Side-chain replacements in a nanobody designed against FilI

The target was the methanogenesis regulatory histidine kinase FilI from Methanothrix harundinacea.

Target sequence: RDRLLSASAAASYSLLVNYDIDQIIIDVLQLLGEAVEADRAYIFENQTVDGEVLMSQRYEWTKGEVEPQINNPVLQSLPYHPDSSTFYEIISRGRPYVGLVKDLPESERAYLAPQGIVSILIVPIFVEDRLWGFIGFDDCHRERFWSNGEISVLQVAAGSIGGAFIR

Starting nanobody, numbered sequentially along the chain: DVQLVESGGGLVQPGGSLRLSCAASGFTFSRYAVGWFRQAPGKEREFIGAISGSGGRTYYAVSEKGRFTISRDNSKNTLYLQMNSLRPEDTAVYYCAASYYWTDLYDYDYWGQGTLVTVSS

All structures and outcomes described here were predicted by computation, and none was checked by experiment.

Trial 1 combined G53T and R57S in CDR2 with L105Y in CDR3, and ranked as poorly as its parent, the starting design. Neither had a reliably placed interface, so the new hydroxyl-bearing side chains could not be assigned partners.

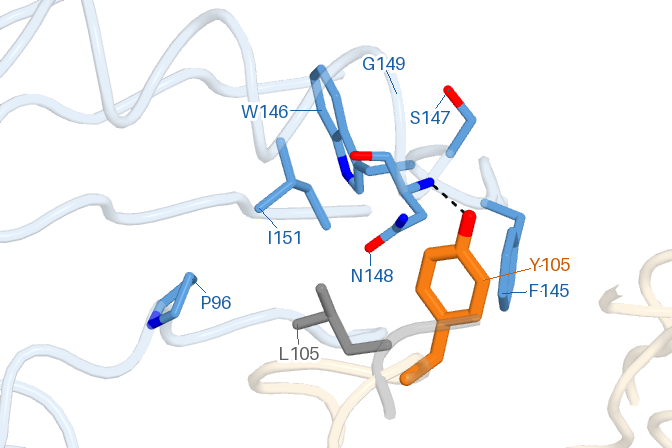
L105Y is shown near target Pro96, Asn148 and Ile151, with the old side chain gray, the new one orange and target residues blue. Throughout, dashed lines are the polar contacts of just the one model drawn; the description keeps to bonds found in a majority of the models.

In trial 2, S54W and Y59L in CDR2 with Y101E and W102M in CDR3 left the ranking just as low. Redistributing aromatic bulk between the loops and adding an acid still gave no well-defined complex.

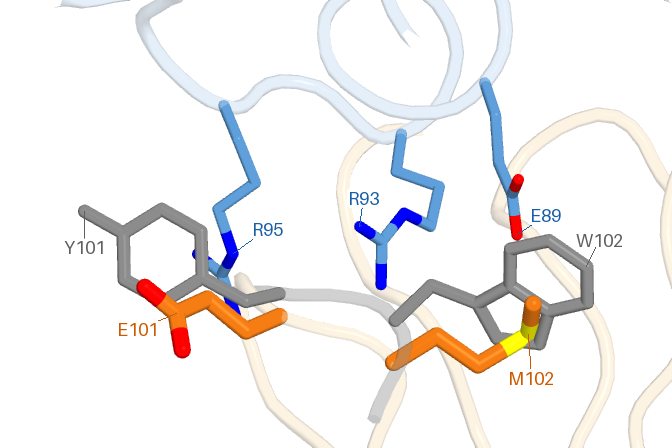
Y101E and W102M are shown near target Glu89, Arg93 and Arg95, with the parent superimposed on the variant's pose.

Trial 3 tried G53T and L105Y alone, and again ranked no better than the parent. With the binder's Arg57 retained, its position on FilI remained uncertain.

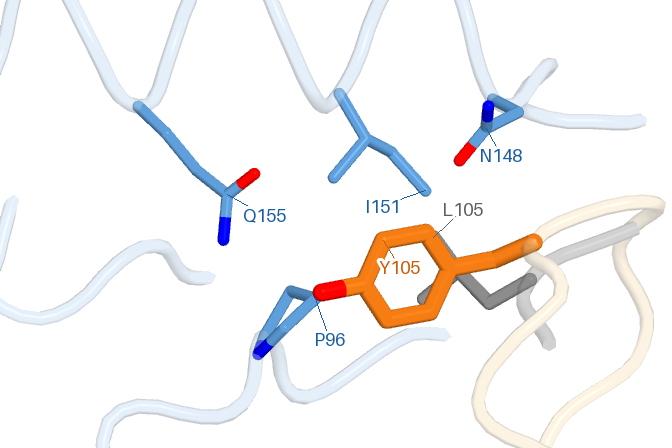
L105Y is shown with target Pro96, Asn148, Ile151 and Gln155.

Predicted binding stayed equally poor in trial 4, which made G53T, L105Y and Y106S. This effectively shifted a CDR3 tyrosine back by one position, without settling how the nanobody docked.

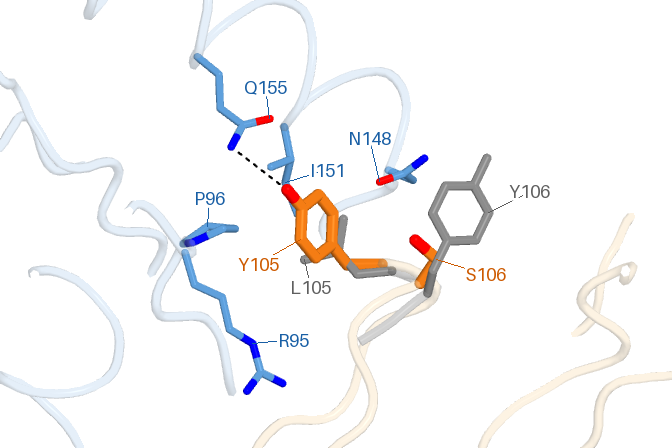
L105Y and Y106S are shown beside target Arg95, Pro96, Asn148, Ile151 and Gln155.

Trial 5 made G53T, R57T, Y100R and L105Y, and ranked far better, becoming the parent. A defined interface now appeared. In CDR2, Thr53 lay against target Asp103 and Thr57 against target Glu143, each hydrogen-bonding to its acidic partner. In CDR3, Tyr105 rested on target Pro96 and the helical residues Asn148, Ile151 and Gln155, with a hydrogen bond to Gln155. Tyrosine suits such a mixed surface, offering a ring to the proline and isoleucine and a hydroxyl to the amide.

Yet G53T and L105Y had not sufficed in trial 3, so R57T, Y100R or both were also needed here. The binder's Arg100 had no persistent partner on FilI, leaving any contribution from it unexplained by contacts.

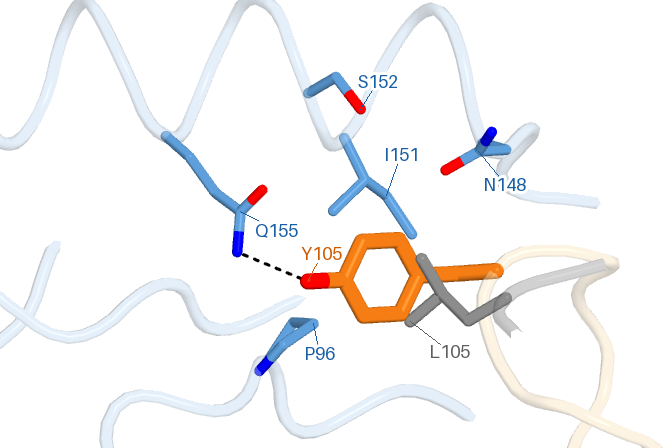
L105Y is shown among target Pro96, Asn148, Ile151, Ser152 and Gln155.

With the single CDR3 replacement Y106W in trial 6, predicted affinity fell sharply. Tyr106 had lain against target Arg95, Pro96 and Val98 and hydrogen-bonded to the Pro96 backbone. Tryptophan kept the packing with Arg95 and Pro96 but lost the rest. Hydrogen bonds also disappeared from binder Ser52 and Trp102 to target Glu143, and from binder Ser54 to target Lys102. New packing elsewhere, against target Ile90, Gly99 and Ser152, did not compensate. The larger ring, lacking tyrosine's hydroxyl, probably shifted the fit of both loops.

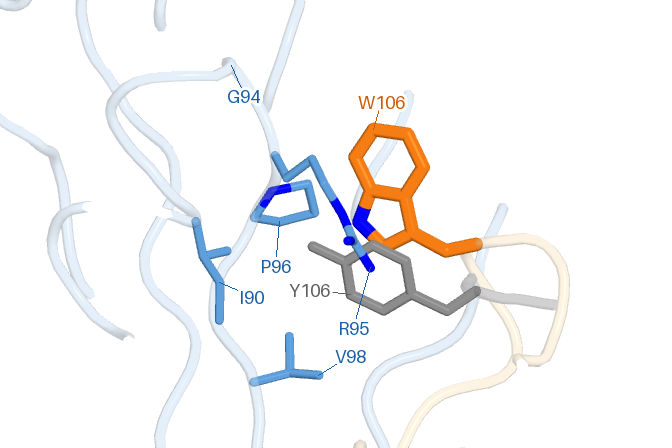
Y106W is shown with target Ile90, Gly94, Arg95, Pro96 and Val98.

Trial 7, Y105Q, was predicted to impair binding severely. The parent's Tyr105 contacts with target Pro96, Asn148, Ile151 and Gln155 gave way to a complex that could not be placed reliably. Glutamine can still form hydrogen bonds, which suggested that the broad, rigid ring mattered at this site.

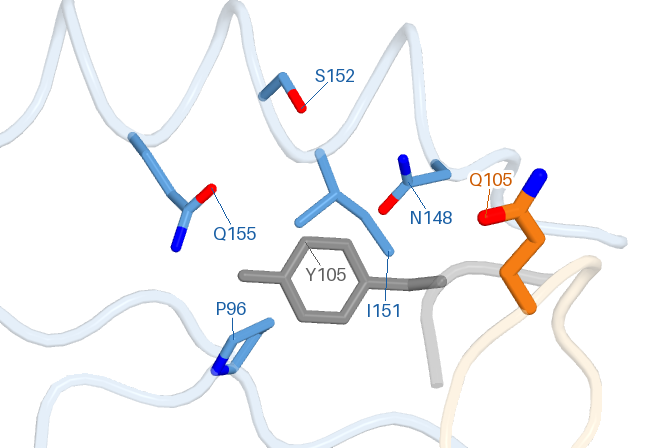
Y105Q is shown near target Pro96, Asn148, Ile151, Ser152 and Gln155.

Trial 8 joined V34M in CDR1 to T53D and T57S in CDR2, and ranked far worse. Binder Val34 had made no lasting contact, whereas the threonines had engaged target Asp103 and Glu143. The variant had no dependable docking geometry. An acid placed near target Asp103 might have been unfavorable in this setting, but no replacement could be singled out.

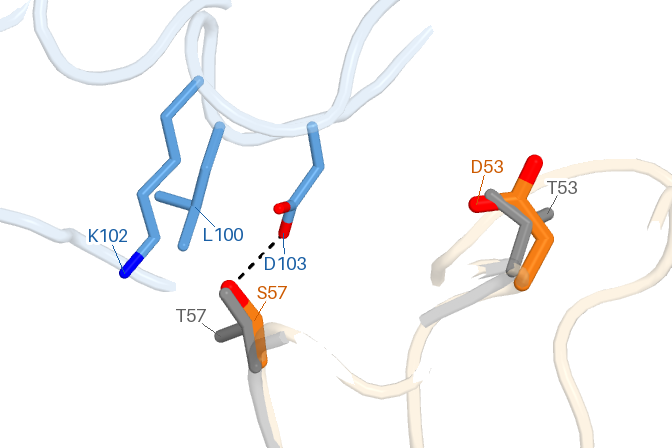
T57S and T53D are shown with target Leu100, Lys102 and Asp103, with the parent overlaid on the variant's pose.

The design in trial 9, carrying T57S, R100K and D107E, was predicted to bind better and became the parent. Ser57 preserved the packing and hydrogen bond with target Glu143, so threonine's methyl group appeared dispensable. CDR3 positions 100 and 107 kept their charges and had no stable target contact before or after. These contacts did not explain the gain.

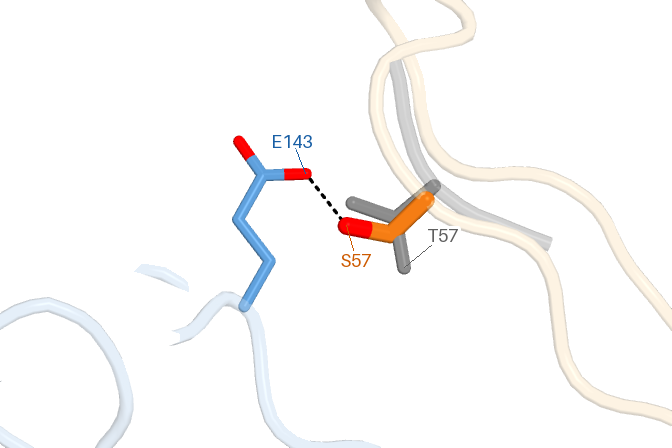
T57S is shown beside target Glu143.

Predicted affinity was essentially unchanged in trial 10 by R31K and V34M in CDR1 and V62D in the framework, and the parent was kept. None of these side chains, old or new, engaged FilI consistently. Binder Tyr106 lost its packing against target Val98, with no evident net cost.

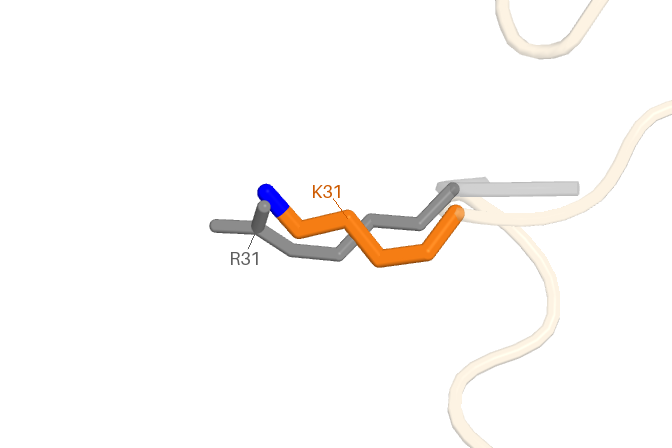
R31K is shown with no target residue near enough to be drawn.

Trial 11 introduced T53R, Y59I, Y105S and Y106Q, and ranked far worse. It removed the threonine bonded to target Asp103, the CDR2 ring lying on target Phe145, and both CDR3 rings around target Pro96. No convincing arrangement of the complex remained. The loss of aromatic surface was a plausible cause, in keeping with trial 7, though the effects could not be separated.

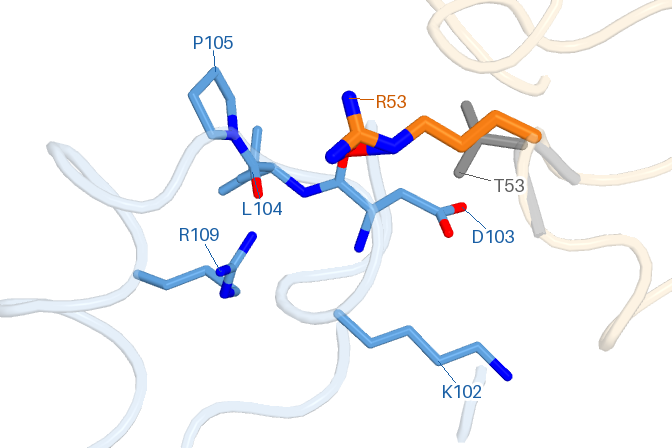
T53R is shown near target Lys102, Asp103 and Arg109, with the parent superimposed on the variant's pose.

In trial 12, the design with S52T, K100R and E107D probably ranked worse. Ser52 in CDR2 had hydrogen-bonded to target Glu143, whereas the branched Thr52 leaned on target Leu100 instead. That exchange may have cost something, but the other replacements, although neither made a lasting contact, also undid part of trial 9.

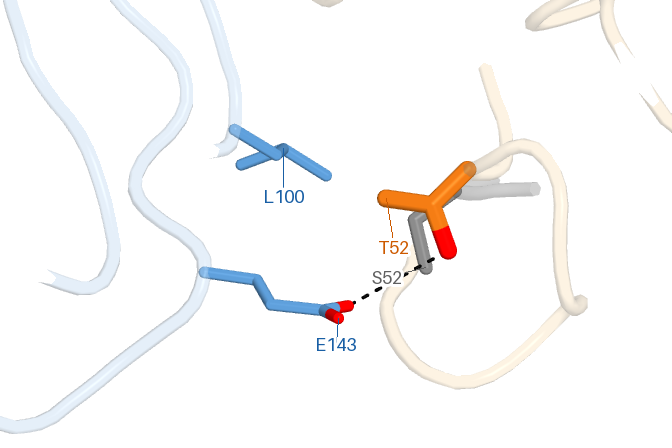
S52T is shown with target Leu100 and Glu143.

Trial 13 brought together A33H, V34M, T53D, S54R and V62D; predicted affinity rose, and all were carried forward. In CDR1, His33 reached target Asp103 with a hydrogen bond that alanine's side chain could not offer. Asp53 gave up threonine's bond to that residue and formed a salt bridge with target Lys102, while remaining close to the like charge of Asp103. Arg54 lost serine's bond to Lys102, Met34 had no regular partner, and Asp62 only grazed target Arg1.

Elsewhere, binder Ala50 gained packing against target Phe145, binder Tyr59 met target Ser147, and binder Tyr106 added a hydrogen bond to the target's Val98 backbone. Target Glu143 lost its bond from Ser52 and its packing with Ser57, and target Gln155 its packing with Tyr105. Notably, this design contained every replacement from trial 8. His33 may have made Asp53 acceptable by taking over the bond to target Asp103, but no variant isolated that pairing.

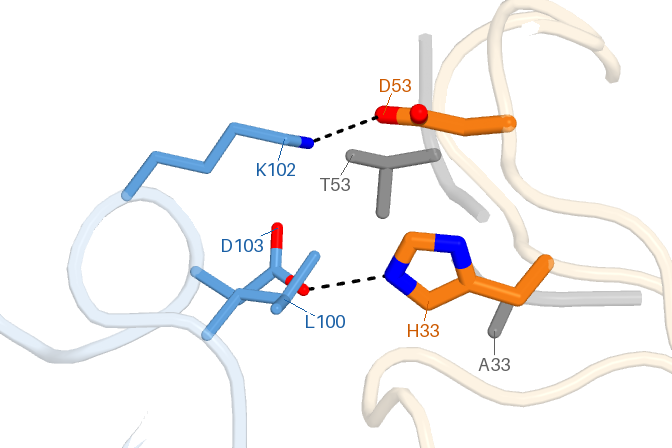
T53D and A33H are shown beside target Leu100, Lys102 and Asp103.

Trial 14, with A50V, R54S and D62V, was predicted to bind worse. In CDR2, Val50 met target Phe145 as alanine had, and Ser54 did not recover its earlier bond to target Lys102. Val62 lost the marginal contact with target Arg1. These small differences offered no clear explanation.

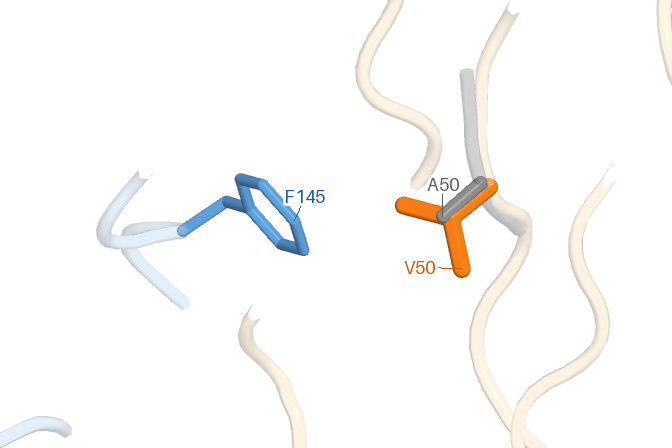
A50V is shown next to target Phe145.

Y106M, in trial 15, was predicted to impair binding. Tyr106 had packed against target Arg95 and Val98 and bonded to the backbone of Pro96 and Val98, whereas methionine merely brushed Arg95 and Val98. Binder Tyr59 and Asp104 also lost packing with target Ser147 and Asn148, respectively, and binder Asp53 came near the like charge of target Glu143. Together with trial 6, this suggested that the site favored tyrosine's shape and hydroxyl over hydrophobic bulk alone.

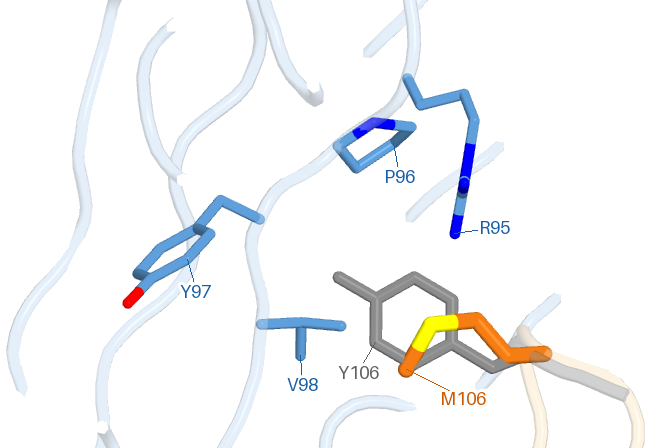
Y106M is shown with target Arg95, Pro96, Tyr97 and Val98.

The best design overall came from trial 13. It ranked far better than the start and had a confidently predicted interface, differing by A33H, V34M, G53D, S54R, R57S, V62D, Y100K, L105Y and D107E.

Final sequence: DVQLVESGGGLVQPGGSLRLSCAASGFTFSRYHMGWFRQAPGKEREFIGAISDRGGSTYYADSEKGRFTISRDNSKNTLYLQMNSLRPEDTAVYYCAASKYWTDYYEYDYWGQGTLVTVSS

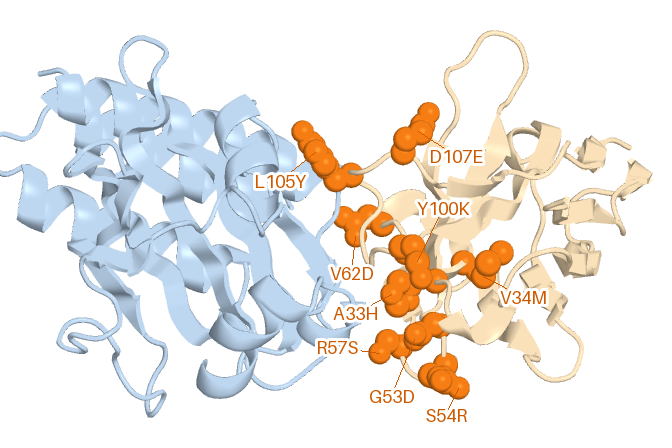
The whole final complex is shown with the target pale blue, the binder pale orange and side chains that differ from the start as orange spheres.

Against this face of FilI, the predictions favored tyrosines at binder positions 105 and 106, the first covering target Pro96 and Ile151 and bonding to Gln155, the second reaching the target backbone at Pro96 and Val98. These preferences had the firmest support, from single replacements. Binder Trp102, Thr103 and Asp104 added packing and bonds to the target backbone at Glu143, Trp146 and Asn148, respectively, while binder Phe47, Ala50, Tyr59 and Trp102 gave target Phe145 largely nonpolar surroundings. None of those positions was varied alone.

At the charged patch, the predictions favored a small hydroxyl side chain at binder position 57 for target Glu143 and a hydrogen-bond donor for target Asp103, either Thr53 or His33. Asp53, paired with target Lys102, was favored only in a combination that included His33. The changes to avoid, by the same predictions, were removing the ring at 105, exchanging Tyr106 for a larger or more flexible hydrophobic residue, and possibly placing an acid beside target Asp103 without a donor nearby.